# Side-chain swaps in a nanobody against a *Halococcus thailandensis* protein

The target was the type I restriction enzyme R protein N-terminal domain-containing protein of *Halococcus thailandensis*.

Target sequence: MNEKNVEFKIIQPLIEILGWDLYMDVESEYTVQVGSKRYRVDYALSVGEAPDIFVEAKSSSSNLNGEYQDQLTSYMHQTGTDWGLLTNGNRFQILKLNVESKLADNSVLAEFFIGDIEQEHLSLANSSD

Starting nanobody, numbered sequentially along the chain: QVQLQESGGGLVQAGGSLRLSCAASGSISSFNIMGWYRQAPGKQRELLASIFSDGTRSYADSVKDRFTISRDNAKNTVYLQINSLKPEDTAVYYCNSLQFSRGGLPSDYWGQGTQVTVSS

Folding the sequences together gives this model.
């Protein structure tokens, strides 16, 4: 599945299932300045005026390696965005920027695969709550 | 708002087993993901396993065949069974909880950690 299909078939429904309005709460192709270069994050979710969550999709053939994690983390740092979701449609990584006083600086807080998600999870996410 | 307390660590000989516990208290959301991590001195924190509020589990490849995560929702407690322990499993083991609400930001909570030491 290419990156666009991961965005449309998996990520956008997930965002809506979690209760975010794709039109009102989500900006696609959000621009981030990192040094002298300008980058785009696939989605930025906001409760207020500034982004709170970045979502980055890769093709289903991509490994979600440290380079992609570092790239998304750098976008988060530049904008003060605390949360990130990195996915290739099969593997999902939840990232958090917080520097914890007693814990290492690994940003990944959780990792799961679409095959690990039971149909019941998807059903609960589709419910009104 | 959520407090996590790990227990069950200790000194164990290689080849042995331990069961770590993480008791959660406070305002626990109906949709949450709890996980186990470890950190050895001088190393980055490593995600080991995650368990969803409905019992769905996910494991890091490095531990799939030796570690088992489970939860008891009545006690708000998550367990990590660690078998066939090796000296390289020596680390502080941490529990984490990701709490979700609709249309809101996630919240993450951490325990203080429990030491696991594996002697050869």
């Amino acid at each position: 599945m290419n990156e666009k299909n991961v965005e449309f078939k998996i990520i956008q429904p997930l965002i809506e299932i979690l209760g975010w309005d794709l039109y009102m709460d989500v900006e696609s192709e959000y621009t981030v300045q990192v040094g002298s270069k300008r980058y785009r994050v696939d989605y930025a979710l906001s409760v207020g005026e500034a982004p709170d969550i970045f979502v980055e999709a890769k093709s289903s053939s991509s490994n979600l390696n440290g380079e992609y994690q570092d790239q998304l983390t750098s976008y988060m740092h530049q904008t003060g965005t605390d949360w990130g979701l990195l996915t290739n449609g099969n593997r999902f990584q939840i990232l958090k920027l917080n520097v914890e006083s007693k814990l290492a600086d690994n940003s990944v807080l959780a990792e799961f695969f679409i095959g690990d998600i039971e149909q019941e999870h998807l059903s609960l996410a589709n419910s009104s709550d | 708002q959520v407090q996590l307390q790990e227990s069950g660590g200790g000194l164990v000989q290689a080849g042995g087993s331990l069961r770590l516990s993480c008791a959660a208290s406070g305002s626990i959301s109906s949709f949450n993901i709890m996980g186990w991590y470890r950190q050895a001195p001088g190393k980055q924190r490593e995600l080991l396993a995650s368990i969803f509020s409905d019992g769905t589990r996910s494991y890091a490849d490095s531990v799939k065949d030796r570690f088992t995560i489970s939860r008891d929702n009545a006690k708000n407690t998550v367990y990590l069974q660690i078998n066939s322990l090796k000296p390289e499993d020596t680390a502080v083991y941490y529990c984490n909880s990701l709490q979700f609400s609709r249309g809101g930001l996630p919240s993450d909570y951490w325990g203080q950690g429990t030491q696991v030491t594996v002697s050869s």

All structures and outcomes here were computed, and none was measured in an experiment.

## Trial 1: S58N+D108E

The binder's S58, in CDR2, lay against target F112 and hydrogen-bonded to D116 and the E111 backbone. Its D108, in CDR3, touched target W83 and L109 and formed a salt bridge with K96.

For S58N+D108E, the model expected binding to fall. The variant could not be placed reliably on the target, and either swap might have been responsible. The starting design remained the parent sequence, the best so far.

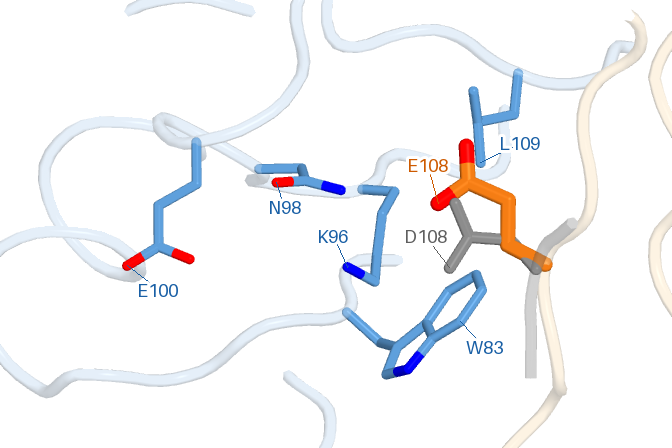
D108E near target W83, K96 and L109, with the old side chain gray, the new one orange and target residues blue. The close-ups each come from a single predicted structure, whose polar contacts are dashed; a bond that most other predictions lack is treated as absent in the text.

## Trial 2: S58Y+D108N

The same binder positions, facing target F112 and K96 respectively, received a bulky ring and a neutral amide.

Versus the parent sequence, this variant was predicted to be the weaker binder, and it was dropped. Again no dependable pose emerged. Asparagine cannot form a salt bridge, which may have mattered, but tyrosine might also have crowded its site.

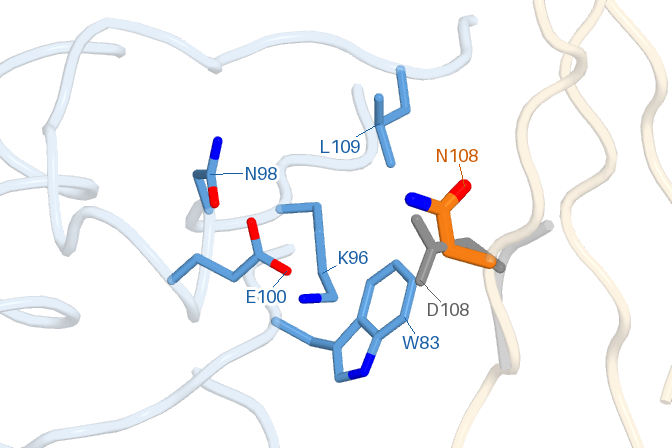
D108N beside target W83, K96 and L109.

## Trial 3: F31Y+I33L

In the binder's CDR1, F31 rested on target L18, while I33 only grazed target I94.

After F31Y+I33L, predicted affinity was about level with that of the parent sequence, which was retained. Y31 found no consistent partner, and L33 brushed target A110. The L18 contact apparently contributed little in this setting.

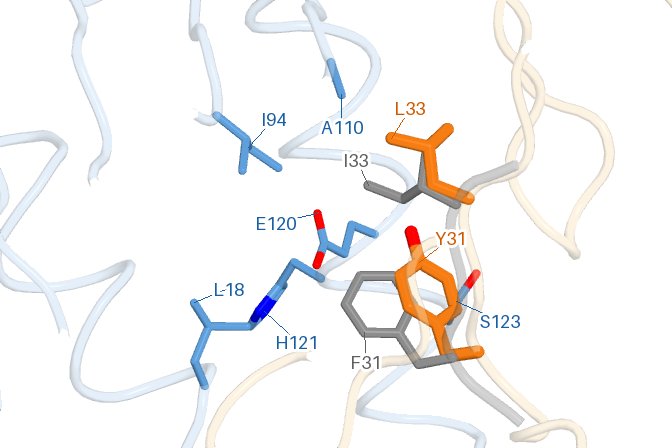
F31Y+I33L with target residues including L18, I94 and A110.

## Trial 4: D54S

The binder's D54, in CDR2, sat close to target E120, another negatively charged residue.

By the model's reckoning, the D54S variant was a stronger binder and became the parent sequence. S54 hydrogen-bonded to E120, so a likely repulsion had given way to an attraction. Binder F31 also reached E120, and S30 bonded to target D129, although S58 lost its packing against target F112.

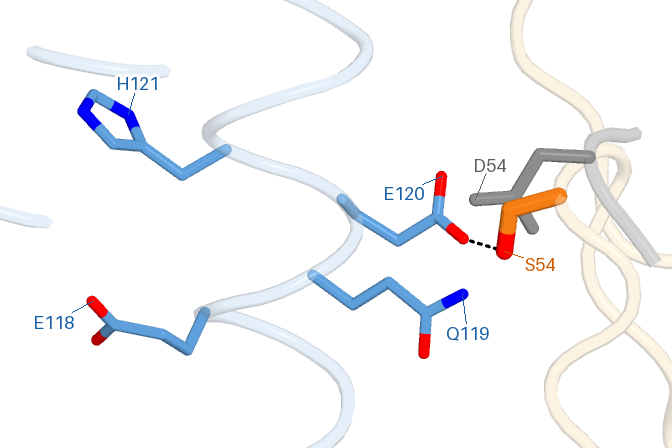
D54S near target Q119 and E120.

## Trial 5: S50A+G103L

The binder's S50, in CDR2, made glancing contact with target A110 and E111. G103, in CDR3, shared a backbone-to-backbone hydrogen bond with target L18.

For S50A+G103L, the model expected binding to hold, and the parent sequence stood. A50 had no lasting contact, and binder L103 traded the backbone bond for packing against target Y23. Binder G104 gained a bond to target W20, while S30 lost its bonds to target D129. Gains and losses may have roughly cancelled.

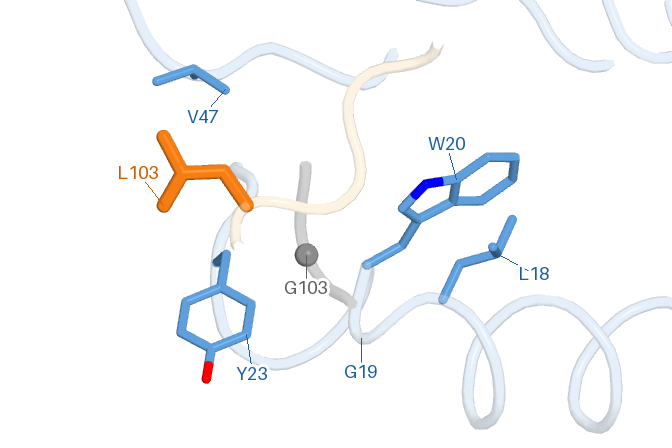
G103L near target L18, W20 and Y23.

## Trial 6: L98M+L105I

Both binder leucines lay in CDR3. L98 touched target W83 and I94, and L105 touched target V47, D52 and I53.

Versus the parent sequence, the variant was predicted to bind more strongly, and both swaps were carried forward. M98 spanned target W83, I94 and L109, while I105 kept V47 and D52. The backbone of binder P106 gained a hydrogen bond to W83. Flexible, unbranched methionine may have suited this hydrophobic patch, though this trial could not separate the two swaps.

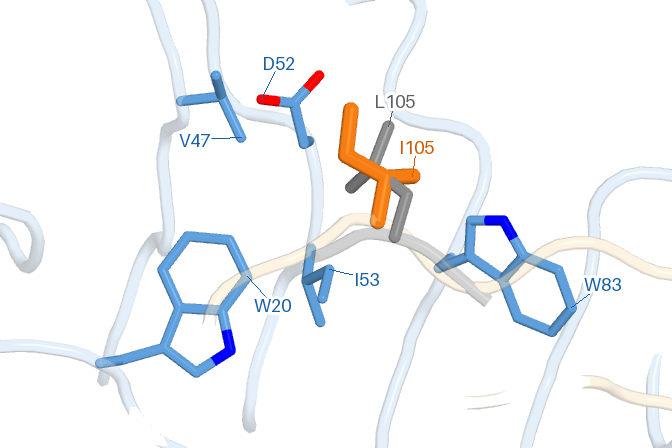
L105I among target V47, D52, I53 and W83.

## Trial 7: T56S+S58N

In the binder's CDR2, T56 leaned on target D116, and S58 hydrogen-bonded to the target's E111 backbone.

After T56S+S58N, the binder showed a predicted gain in affinity and became the parent sequence. S56 stayed against D116, while N58 hydrogen-bonded to it and lay on target F112. Binder S53 and the S54 backbone added bonds to target E120. Together, the swaps seemed to seat the loop better against these acidic residues, which also cast suspicion on D108E in trial 1.

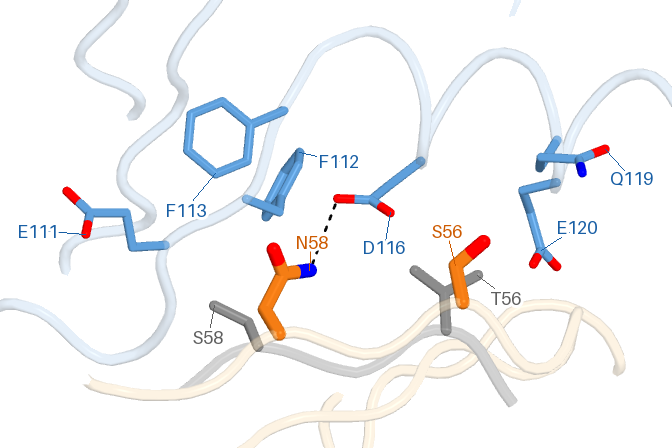
T56S+S58N facing target F112, D116 and E120.

## Trial 8: P106L

The binder's P106, in CDR3, nestled against target I53 and W83, with its backbone hydrogen-bonded to W83.

By the model's reckoning, the P106L variant was a far weaker binder than the parent sequence, and it was discarded. Its position on the target was uncertain. Proline's ring restricts the backbone, so it may have held CDR3 in a shape that leucine supported less well.

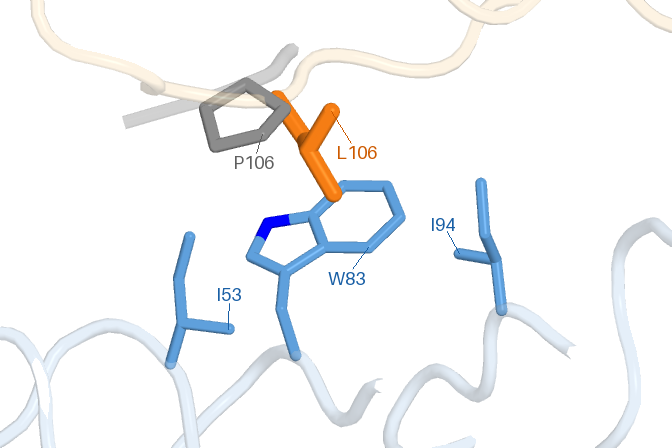
P106L beside target I53, W83 and I94.

## Trial 9: F100L

The binder's F100, also in CDR3, made only a marginal contact with target I94.

For F100L, the model expected binding to fall sharply, so the parent sequence was kept. Yet L100 touched target I53, W83 and I94, and its backbone bonded to W20. Elsewhere, binder Q44 left target A104, and binder N58 left target F112. The local contacts did not explain the loss, but the aromatic ring may have supported the loop's shape.

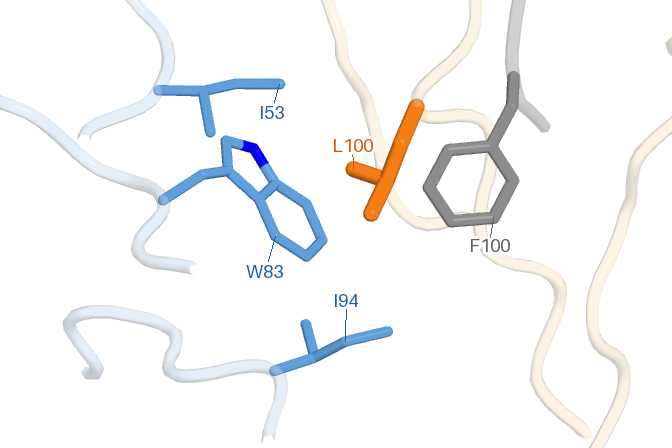
F100L near target I53, W83 and I94, with the old binder superimposed on the new pose.

## Trial 10: M98L+D108E

The binder's M98 and D108 both touched target W83 and L109. M98 also reached target I94, and D108 packed against and paired with target K96.

Versus the parent sequence, this variant was predicted to be much the weaker binder and was set aside. L98 kept the same partners. E108 preserved the salt bridge but no longer packed against K96, a small difference that hardly accounted for so large a drop.

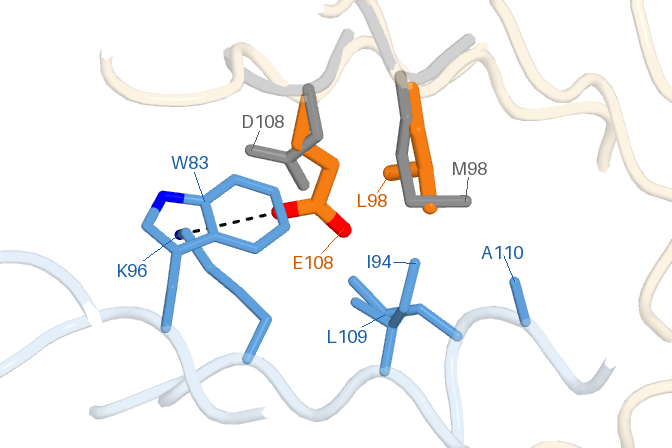
M98L+D108E near target W83, I94, K96 and L109.

## Trial 11: D108E

Here the binder's D108, lying against target W83, K96 and L109, was lengthened by one methylene group with no accompanying swap.

After D108E, the binder showed a predicted loss in affinity, leaving the parent sequence in place. E108 kept the salt bridge and the W83 contact but lost its packing against K96 and L109. Charge alone was apparently insufficient: the shorter aspartate probably allowed ion pairing and close packing together.

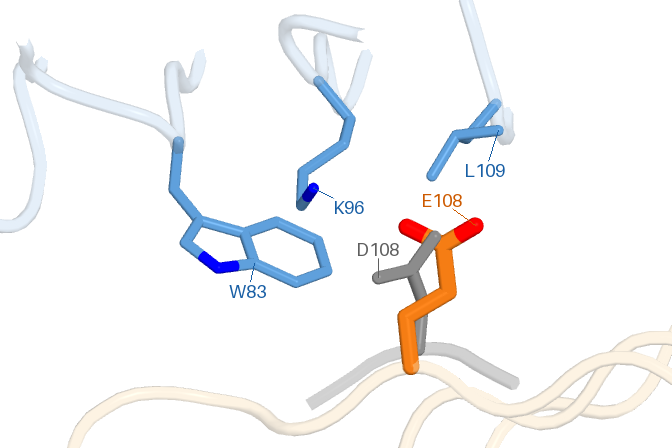
D108E with target W83, K96 and L109.

## Trial 12: F100L+D108E

This pair replaced the binder's F100, at the fringe of target I94, and D108, the partner of target K96.

By the model's reckoning, the variant bound far more weakly than the parent sequence, and it was not kept. No reliable pose was found. Each swap had been unfavorable alone, and neither compensated for the other.

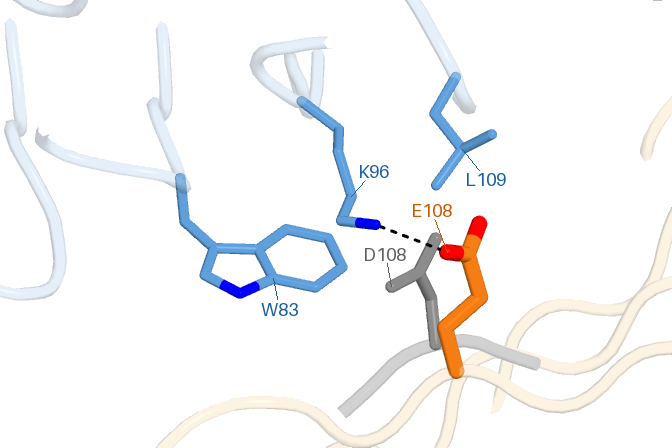
D108E, one swap of the pair, beside target W83, K96 and L109.

## Trial 13: S54D+S107G

The binder's S54 lay against target E120, bonding to it through both side chain and backbone. S107, in CDR3, just brushed target W83.

For S54D+S107G, the model expected a steep fall in binding, and the parent sequence stayed. The complex had no well-defined arrangement. Restoring a negative charge beside E120 was a likely cause, consistent with trial 4, although glycine might also have loosened CDR3.

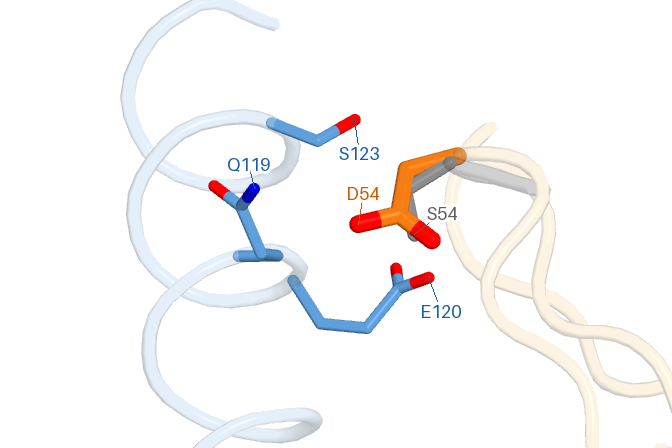
S54D near target Q119, E120 and S123.

## Trial 14: M98L

The binder's M98, resting on target W83, I94 and L109, was returned to leucine on its own.

Versus the parent sequence, the M98L variant was predicted to be the weaker binder, so methionine stayed. L98 touched the same residues, leaving finer differences in shape as a plausible explanation. This comparison suggested that methionine had contributed to the gain in trial 6.

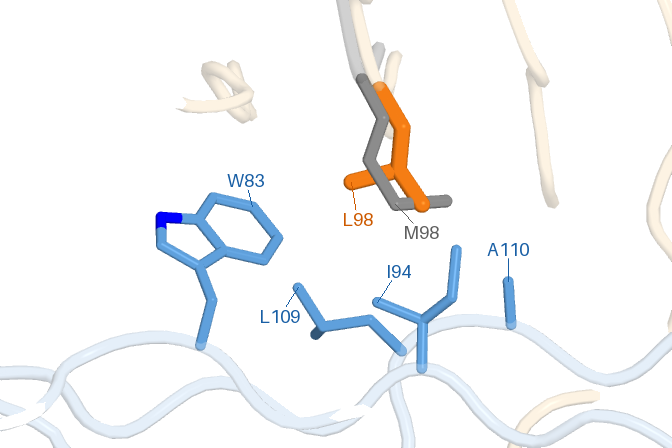
M98L against target W83, I94 and L109.

## Trial 15: S50T+S107R

Both binder serines made only faint contacts, S50 with target E111 and S107 with target W83.

After S50T+S107R, the binder showed a predicted gain in affinity and became the parent sequence. T50 settled against target A110, plausibly through its added methyl group, while R107 still only skimmed W83. Arginine's positive charge might have suited this acidic target, but neither swap was tried alone.

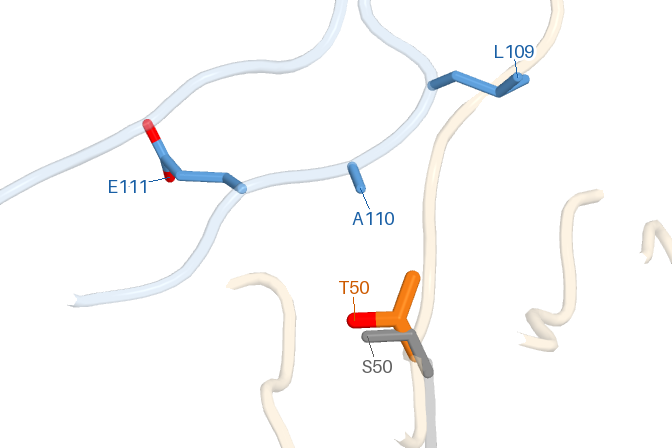
S50T beside target L109, A110 and E111.

## Trial 16: M98L+D108E

This pair was applied again, now alongside T50 and R107. Binder M98 still lay on target W83, I94 and L109, and D108 still paired with target K96.

By the model's reckoning, the variant was a much weaker binder than the parent sequence, and it was dropped. L98 kept its partners, and E108 again held the salt bridge without packing against K96. Binder T50 lost target A110, and binder R102 lost its bond to the target's E16 backbone. The preference for M98 and D108 seemed to persist in the new background.

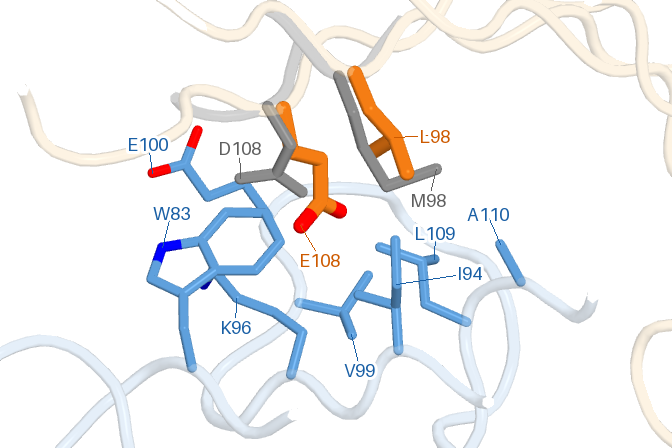
M98L+D108E near target W83, I94, K96 and L109.

## Trial 17: F100I+P106L

In this parent sequence, binder F100 rested on target L18. P106 lay against target I53 and W83 and kept its backbone bond to W83.

For F100I+P106L, the model expected binding to fall greatly, and neither swap was adopted. Both new residues preserved those contacts, but binder F31, T50 and N58 lost their packing against target L124, A110 and F112, respectively. An altered CDR3 may have shifted how the whole nanobody sat.

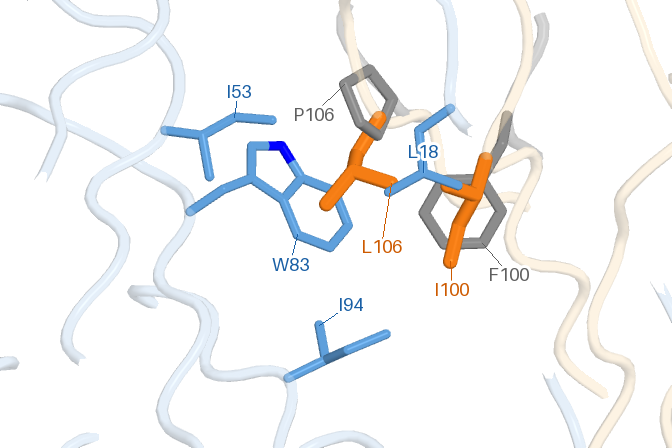
F100I+P106L near target L18, I53 and W83.

## Trial 18: F52H

The binder's F52, in CDR2, lay against target F112, D116 and E120.

Versus the parent sequence, the F52H variant was predicted to be far weaker in binding and was discarded. H52 had the same neighbors, although binder S56 lost contact with target D116. The smaller, more polar histidine ring was probably a poorer match for F112.

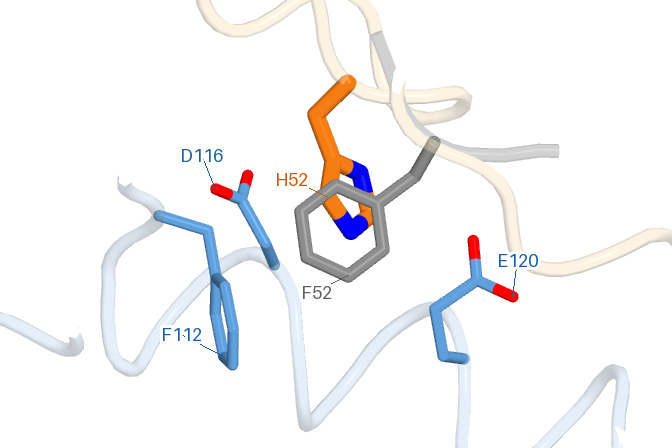
F52H with target F112, D116 and E120.

## The resulting design

The best design came from trial 15 and carried S50T+D54S+T56S+S58N+L98M+L105I+S107R. It had a confidently modelled interface and was predicted to bind far better than the starting nanobody.

Final sequence: QVQLQESGGGLVQAGGSLRLSCAASGSISSFNIMGWYRQAPGKQRELLATIFSSGSRNYADSVKDRFTISRDNAKNTVYLQINSLKPEDTAVYYCNSMQFSRGGIPRDYWGQGTQVTVSS

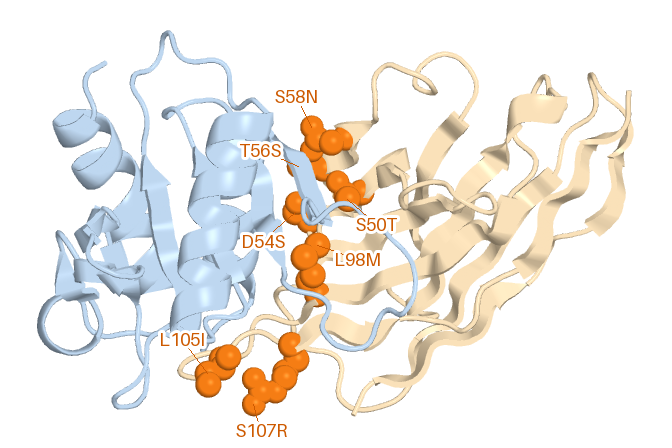
The whole final complex, with the target pale blue, the binder pale orange and side chains that differ from the start as orange spheres.

## What this target wants from a binder

On the target's strand surface around W83, I94 and L109, the predictions favored closely fitted hydrophobic side chains: methionine at binder position 98 and proline at 106, with framework Y37, L47 and W110 also covering L109. Target K96 was best served by a short acid, aspartate, at binder position 108. Binder position 100 favored phenylalanine, even though its direct contacts were modest.

Around target D116 and E120, the predictions favored small, neutral hydrogen-bond donors in CDR2, most clearly serine at 54, along with the pair S56 and N58. Beside these, binder position 52 favored phenylalanine against target F112. Binder T50, I105 and R107 belonged to favorable pairs, but their separate contributions remained unknown.

The predictions argued against an acid at binder position 54, glutamate at 108, histidine at 52, and leucine at 98, 100 or 106. Keeping the same contact partners, or adding new ones, did not ensure that a swap would preserve predicted affinity.